# Nanobody mutations at the surface of a bacterial MORN repeat variant

Target, a bacterial MORN repeat variant: MKALLFFSCYLMVATLVTSDGGNITNEKISLEGVWELQNQQMYEDGTVSEIMENENGYRQVKMYSKGKVMWTRNDPSDSNEWFGYGTYTIKNGMLEERLEYASGPMMKVVDTTQVFRFELVMEKKAYQQIQLDDDGNRFHGESYTRVE

Starting nanobody (VHH): QVQLQESGGGLVQAGGSLRLSCAASERNKKIKIYGWFRQGPGKEREFAAAISRPTPNTYYADSVKGRFTISRDNDKNTVYLQMNSLKPDDTAVYYCAAARFFNISYLIREGKYDYWGQGTQVTVSS

A model of the two together, with the target as the first chain:
Amino acid sequence: MKALLFFSCYLMVATLVTSDGGNITNEKISLEGVWELQNQQMYEDGTVSEIMENENGYRQVKMYSKGKVMWTRNDPSDSNEWFGYGTYTIKNGMLEERLEYASGPMMKVVDTTQVFRFELVMEKKAYQQIQLDDDGNRFHGESYTRVE
Amino acid sequence: QVQLQESGGGLVQAGGSLRLSCAASERNKKIKIYGWFRQGPGKEREFAAAISRPTPNTYYADSVKGRFTISRDNDKNTVYLQMNSLKPDDTAVYYCAAARFFNISYLIREGKYDYWGQGTQVTVSS
């Protein structure tokens, strides 16, 4: 009979993930840089129900630098232009973004008091930002790979 | 397959209020956005308001912001548009719509909505 060690590791792994004072300073794992959207996900009941690939020249690039974020989109099927600039923080494992300004169409549907919150899943050369519903369940995600 | 049916339209004097309802035939977890569009006489159909189903976020066109309030009742599968301080320019057929995908940039694009109601007429007299 193998003895099951109840490692504080299980608890320490959880506390390490949750007890990082909301400040990501690890130079190896950071949002700093330039990222390109690879695909999007829709979730149902906590699992991915559909993966949506970029099609017909659709591209979105996000840049993060020293608390600032900006993004631009190329969508040949849309006559509107979409881009934004603002600030970001990482708080309790959540990415929070606030617009300072954006393209006209974007500003017609949002205001600068809105905080965009995402669960952040982060690796050195890839990250995912995931929207959560009121119950904390995933419903829509975007996957990015590092350009720089 | 979701069917949407609007009600609550009618004639109202300027400055008055109306509440539109949009009943969905079933709960559909794939629907992420409910929206209201409107088409005035001789005008293109335009975005008015939207509500996210997964979160409490609401969105409004500038022309209605502060006067219209979108809300939902999940138990009744119903979305509401409370319209206050109505103006003659608010005269339009109001359409309820629903979208299976979420992207904030799609809110104003009627081609991104998967399901549409038949519309309800709102007429605001001066």
């Amino acid at each position: 009979m193998k003895a099951l060690l109840f490692f504080s590791c299980y608890l320490m792994v959880a506390t390490l993930v949750t007890s990082d004072g909301g400040n990501i300073t690890n130079e190896k794992i950071s949002l700093e840089g330039v990222w390109e959207l690879q695909n999007q996900q829709m979730y149902e009941d906590g699992t991915v129900s559909e993966i949506m690939e970029n099609e017909n020249g659709y591209r979105q690039v996000k840049m993060y630098s020293k608390g600032k974020v900006m993004w631009t989109r190329n969508d040949p099927s849309d006559s509107n232009e979409w881009f934004g600039y603002g600030t970001y923080t990482i708080k309790n494992g959540m990415l929070e973004e606030r617009l300072e300004y954006a393209s006209g169409p974007m500003m017609k549907v949002v205001d600068t008091t809105q905080v965009f919150r995402f669960e952040l899943v982060m690796e050195k050369k890839a990250y995912q930002q995931i929207q959560l519903d009121d119950d904390g369940n995933r419903f829509h995600g975007e996957s990015y790979t590092r350009v720089e | 397959q979701v069917q949407l049916q609007e009600s609550g339209g009618g004639l109202v004097q300027a400055g008055g209020s109306l509440r539109l309802s949009c009943a969905a035939s079933e709960r559909n977890k794939k629907i992420k956005i409910y929206g209201w569009f409107r088409q005035g006489p001789g005008k293109e159909r335009e975005f008015a308001a939207a509500i996210s189903r997964p979160t409490p976020n609401t969105y409004y066109a500038d022309s209605v912001k502060g006067r219209f309030t979108i809300s939902r009742d999940n138990d009744k599968n119903t979305v509401y548009l409370q319209m206050n301080s109505l103006k003659p320019d608010d005269t339009a057929v109001y359409y309820c719509a629903a979208a299976r995908f979420f992207n904030i940039s799609y809110l104003i694009r009627e081609g991104k909505y998967d399901y549409w109601g038949q519309g309800t007429q709102v007429t605001v007299s001066s």

The site on the target combines nonpolar patches with many acidic residues. Met42, Met52 and Phe139 offer nonpolar surface, as do Trp82, Phe116 and the helical Met106 and Val109, while loops carry Asp45, Asp75, Asp78, Asp133 and Asp134. The nanobody approaches with all three CDRs and part of its framework.

Structures and outcomes here all come from computational prediction, with nothing measured at the bench. Each mutant is compared with the template, the best design up to that point. Numbering is sequential along each chain and follows no antibody scheme.

## p.Lys30Leu

The CDR1 mutation p.Lys30Leu is predicted to be harmless, though it brings no gain. Lysine rests against target Glu44 without forming a salt bridge, and leucine keeps that contact, which suggests that the positive charge contributes little here. The template keeps Lys30.

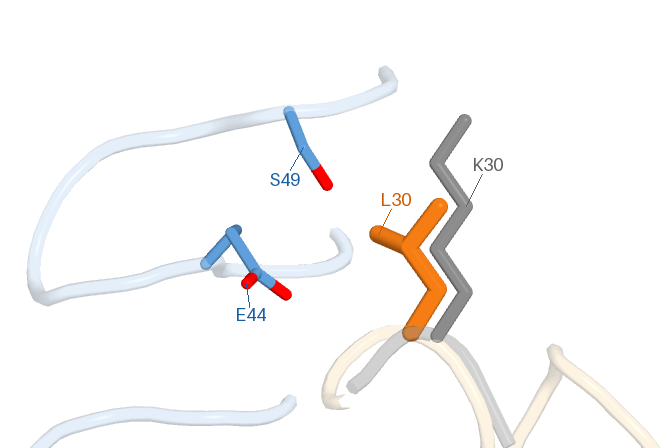
The p.Lys30Leu site, with the old side chain in gray, the new one in orange, and target Glu44 and Ser49 in blue. Each close-up shows one of several predicted models, with close polar atoms joined by dashes; only those that persist from model to model count as bonds in the text.

## p.Ser105Lys

In CDR3, p.Ser105Lys is predicted to weaken binding severely. The template's serine hydrogen-bonds to target Arg73 and sits against target Trp82. The mutant cannot be placed reliably, so its contacts are unknown, but a long cationic side chain would plausibly crowd this spot and repel the arginine. Serine stays.

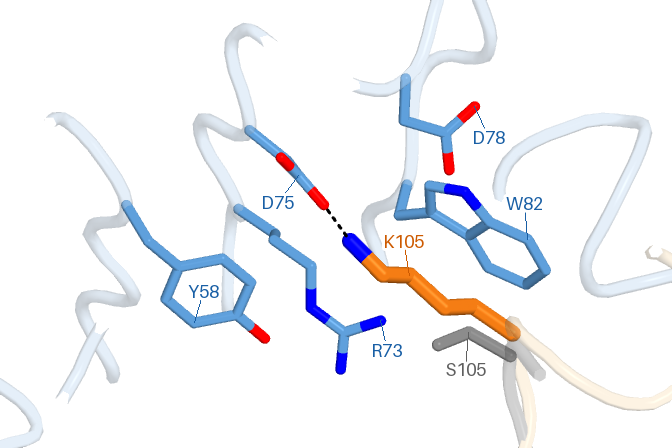
The p.Ser105Lys site with target Tyr58, Arg73, Asp75, Asp78 and Trp82.

## p.Phe102His

Predicted binding is essentially unchanged by p.Phe102His in CDR3. Phenylalanine lies against the target strand residues Gln131 and Phe139, and histidine retains only Phe139. Elsewhere, binder Arg100 gains a salt bridge to target Glu50, while binder Thr55 leaves target Asp133. Histidine's flat ring may stand in for the phenyl ring, with the other shifts balancing out. The mutation is not adopted.

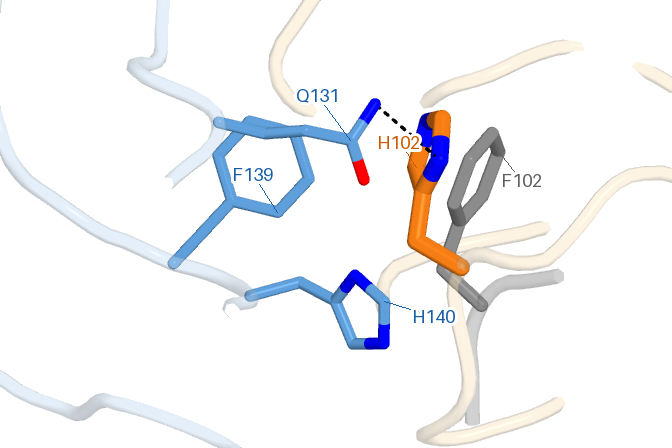
Target Gln131, Phe139 and His140 around p.Phe102His.

## p.Pro54Asp

The CDR2 mutation p.Pro54Asp brings a large predicted loss. Proline touches target Asp133 and Phe139, and its backbone hydrogen-bonds to that of target Asp134. No dependable bound arrangement emerges for the mutant. Repulsion between the new carboxylate and this acidic target loop is a likely cause, and the template is unchanged.

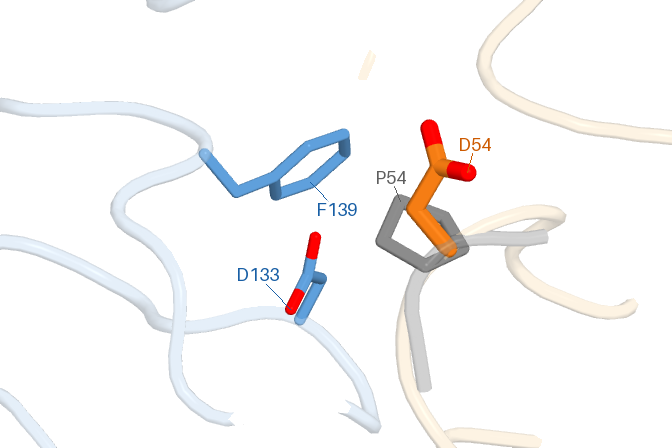
The p.Pro54Asp site beside target Asp133 and Phe139.

## p.Pro54Trp

At the same position, p.Pro54Trp is predicted to diminish binding. Tryptophan preserves the backbone hydrogen bond to target Asp134 and the contact with Phe139, but loses the one with Asp133. Binder Lys32 also gains a hydrogen bond to the backbone of target Tyr43. The indole may be too bulky for CDR2 to settle well, and it is not kept.

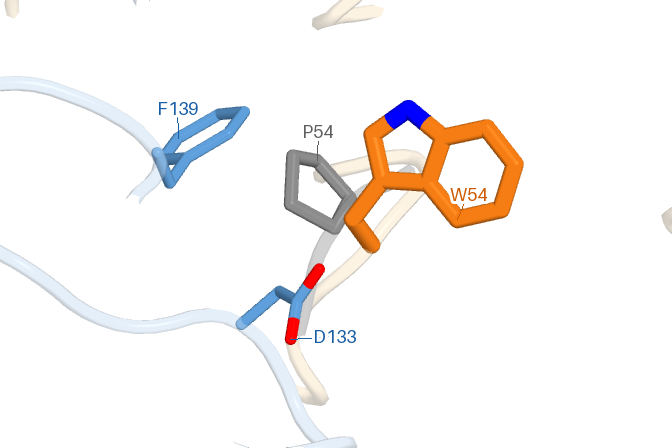
Target Asp133 and Phe139 near p.Pro54Trp.

## p.Ile104Met

The CDR3 mutation p.Ile104Met is predicted to be neutral. Isoleucine nestles among target Met106, Val110 and Phe116, and methionine trades Met106 for Val109 while keeping the others. This hydrophobic patch appears to accept either a branched or a flexible nonpolar side chain. The template retains Ile104.

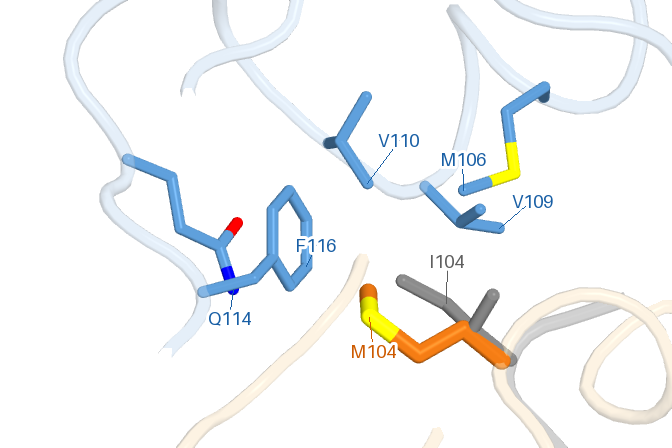
The p.Ile104Met site among target Met106, Val109, Val110, Gln114 and Phe116.

## p.Pro54His

A predicted loss follows from p.Pro54His. Histidine reproduces proline's contacts with target Asp133 and Phe139 and its backbone bond to Asp134, and binder Lys32 adds a hydrogen bond to the backbone of target Tyr43. These contacts do not account for the loss. The mutant is set aside.

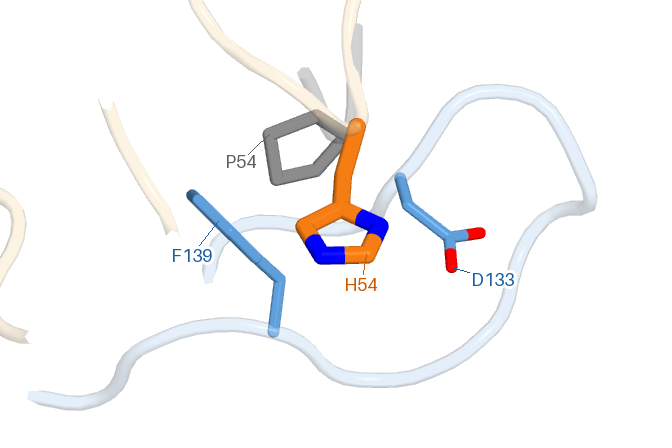
A view of p.Pro54His with target Asp133 and Phe139.

## p.Phe102Leu

The mutation p.Phe102Leu is predicted to be harmful. Where phenylalanine meets target Gln131 and Phe139, leucine's contacts cannot be read because the mutant's placement is uncertain. Since histidine is tolerated here, a flat aromatic face may matter more than hydrophobicity alone. Phe102 remains in the template.

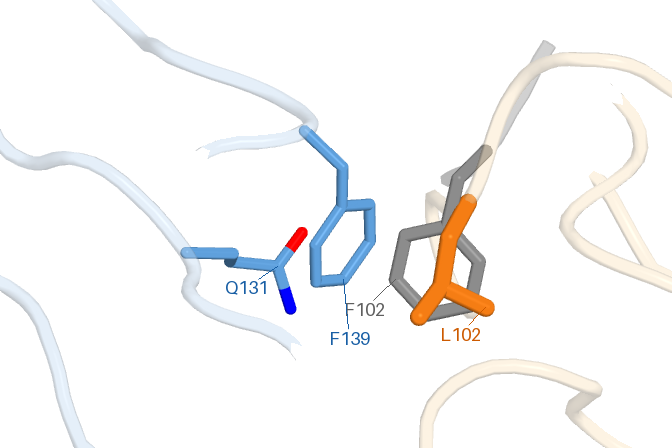
The p.Phe102Leu site with target Gln131 and Phe139.

## p.Phe102Asn

Binding is predicted to weaken sharply with p.Phe102Asn. The modelled complex is too uncertain to show what replaces the packing against target Gln131 and Phe139. Asparagine has neither histidine's ring nor leucine's nonpolar bulk, which could explain why it fares worse than both. It is not carried forward.

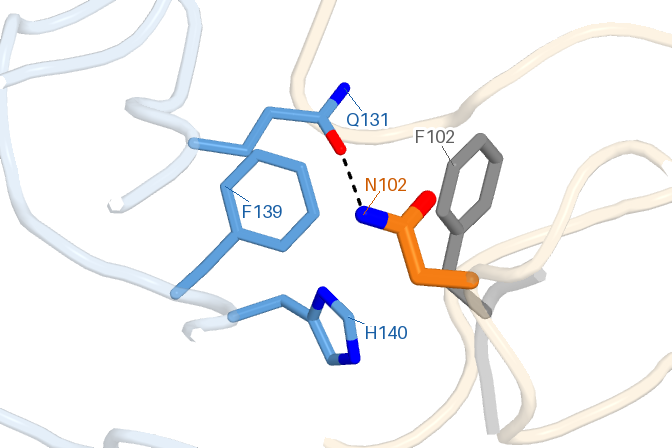
A view of p.Phe102Asn with target Gln131, Phe139 and His140.

## p.Asn103Trp

At the next CDR3 position, p.Asn103Trp is predicted to diminish binding. Asparagine only grazes target Gln40, Tyr58 and Arg73, whereas tryptophan presses against target Gln40, Met52 and His140. Added packing is not necessarily a benefit: a large ring may suit these partly polar surroundings less well than a small amide. Asparagine is retained.

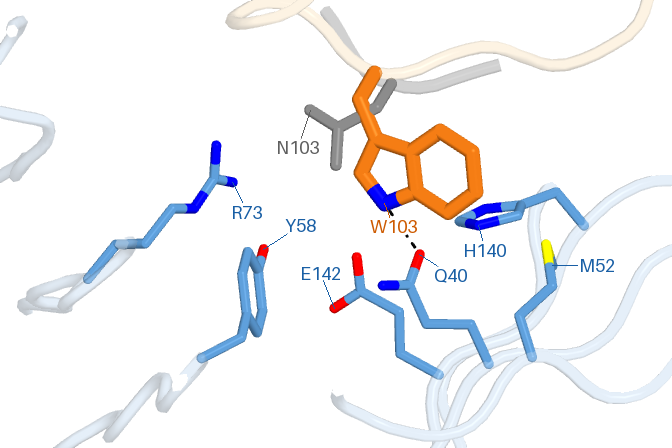
Target Gln40, Met52, Tyr58, Arg73, His140 and Glu142 around p.Asn103Trp.

## p.Ser105Val

The mutation p.Ser105Val is predicted to be very harmful. Serine engages target Arg73 and Trp82, while the valine mutant has no trustworthy bound position. Valine is only modestly larger, but it is branched and has no hydroxyl to offer the arginine, so either crowding or the missing hydrogen bond could be responsible. The template stays as it is.

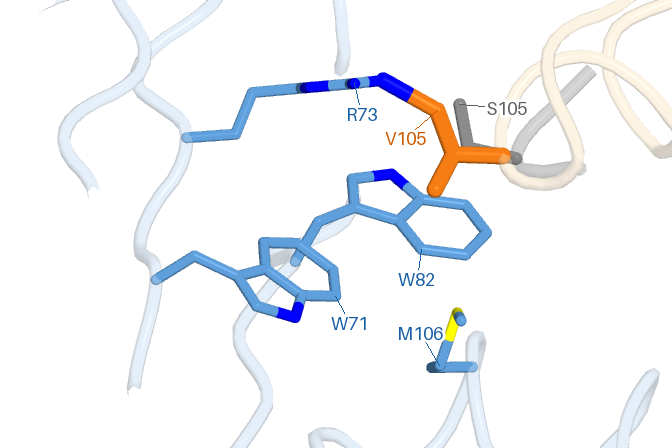
The p.Ser105Val site with target Trp71, Arg73, Trp82 and Met106.

## p.Asn103Phe

With p.Asn103Phe, binding is predicted to weaken. Like tryptophan, phenylalanine replaces asparagine's glancing contacts with packing against target Gln40, Met52 and His140. Binder Phe101 also loses its contact with that methionine. Both aromatic mutants fare poorly, which suggests that bulk at position 103 disturbs the seating of CDR3. This one is dropped too.

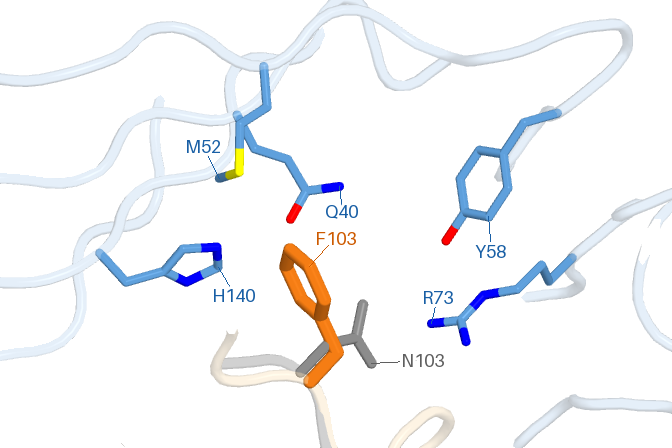
A view of p.Asn103Phe with target Gln40, Met52, Tyr58, Arg73 and His140.

## p.Phe102Ile

The mutation p.Phe102Ile gives a predicted loss. Isoleucine keeps the contact with target Phe139 and exchanges target Gln131 for His140. Binder Lys30 gains a salt bridge to target Glu44, but binder Thr55, Phe101 and Ile104 lose touch with target Asp133, Met52 and Val110, respectively. As with leucine, an aliphatic side chain seems a poor substitute for the ring, and the template keeps phenylalanine.

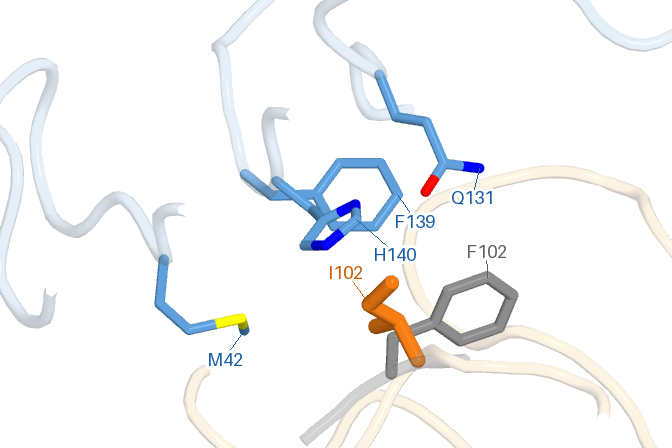
Target Met42, Gln131, Phe139 and His140 around p.Phe102Ile.

## p.Pro54Gly

In CDR2, p.Pro54Gly is predicted to strengthen binding. Glycine gives up proline's packing against target Asp133 and Phe139 but keeps the backbone hydrogen bond to Asp134. Binder Thr55 shifts from target Asp133 to Gln131. Farther away, binder Lys29 settles against target Asp45, binder Lys32 hydrogen-bonds to the backbone of target Tyr43, and binder Phe101 leaves target Met52.

The Lys32 bond also appears with tryptophan and histidine at position 54, so it is unlikely to explain the gain alone. Since those residues and aspartate all fare worse than proline, the loop probably benefits from minimal bulk and a freer backbone. This mutant becomes the template.

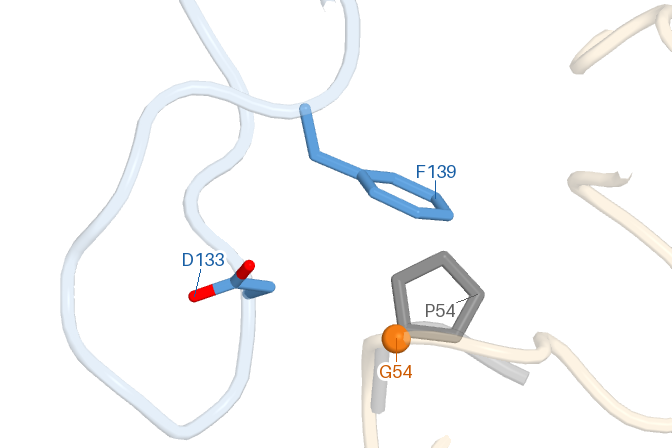
The p.Pro54Gly site beside target Asp133 and Phe139.

## p.Ser105Trp

On the Gly54 template, p.Ser105Trp is predicted to diminish binding greatly. Serine here hydrogen-bonds to target Arg73 and fits against both Arg73 and Trp82, while the mutant yields no reliable complex. Lysine, valine and tryptophan differ widely in chemistry, yet all are larger than serine and lack its hydroxyl, which points to a tight polar niche. Serine stays.

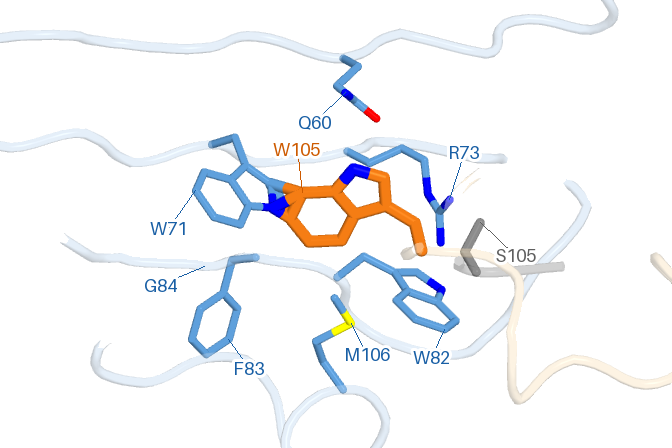
The p.Ser105Trp site among target residues including Gln60, Trp71, Arg73, Trp82 and Met106.

## p.Thr55Gln

The CDR2 mutation p.Thr55Gln is predicted to boost binding substantially. Threonine leans on target Gln131 and Phe139. Glutamine instead makes a backbone hydrogen bond to target Gln131, pairs backbone to backbone with Leu132, lies along Asp133 and Asp134, and hydrogen-bonds to Asp134. Binder Arg53 gains a salt bridge to target Asp133 and packing against Phe139, and binder Lys32 forms a salt bridge with target Glu44.

In exchange, binder Gly54 loses its backbone bond to target Asp134, binder Lys32 its bond to target Tyr43, and binder Lys29 its packing against target Asp45. The longer amide side chain seems to let CDR2 align with the target strand and the acidic loop that follows it. The mutation is kept.

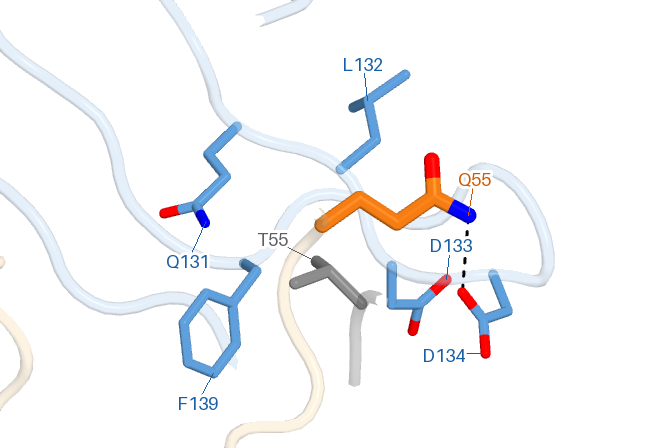
Target Gln131, Leu132, Asp133, Asp134 and Phe139 around p.Thr55Gln.

## p.Pro54Gly/p.Thr55Gln

The best design overall is p.Pro54Gly/p.Thr55Gln: QVQLQESGGGLVQAGGSLRLSCAASERNKKIKIYGWFRQGPGKEREFAAAISRGQPNTYYADSVKGRFTISRDNDKNTVYLQMNSLKPDDTAVYYCAAARFFNISYLIREGKYDYWGQGTQVTVSS

It shows a large predicted gain over the starting nanobody, and its interface is modelled with confidence. Gln55 is tested only alongside Gly54, so whether it needs the glycine is unknown.

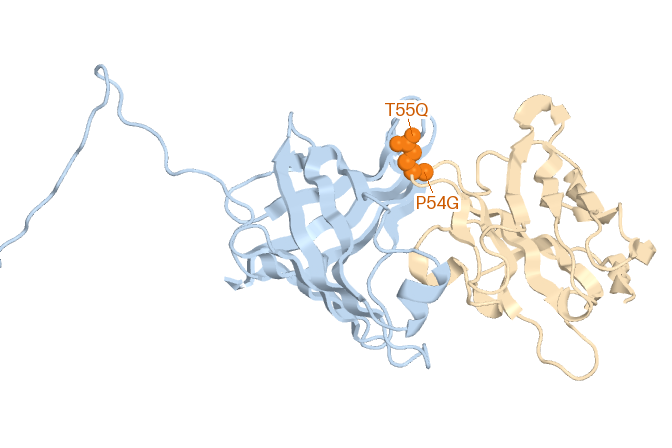
The whole final complex, with the target in pale blue, the binder in pale orange and the changes from p.Pro54Gly/p.Thr55Gln as orange spheres.

## What the predictions favor against this target

In CDR2, the predictions favor glycine at 54 and glutamine at 55, which hydrogen-bonds along the target stretch from Gln131 to Asp134 while binder Arg53 pairs with Asp133. Other basic binder residues also meet target acids in the final model: Lys29 with Asp45, Lys32 with Glu44, and Arg109 with Asp75 and Asp78. None of these basic residues is tested by mutation.

In CDR3, they favor a flat aromatic ring at 102, either phenylalanine or histidine, against target Phe139. Small polar side chains suit 103 and 105: in the final model, binder Asn103 hydrogen-bonds to target Gln40 and Arg73, and binder Ser105 to the same arginine. Position 104 accepts isoleucine or methionine at the hydrophobic patch, and CDR1 position 30 accepts lysine or leucine.

The predictions argue against aspartate or aromatic rings at binder position 54, aliphatic side chains or asparagine at 102, bulky aromatics at 103, and larger side chains without a hydroxyl at 105.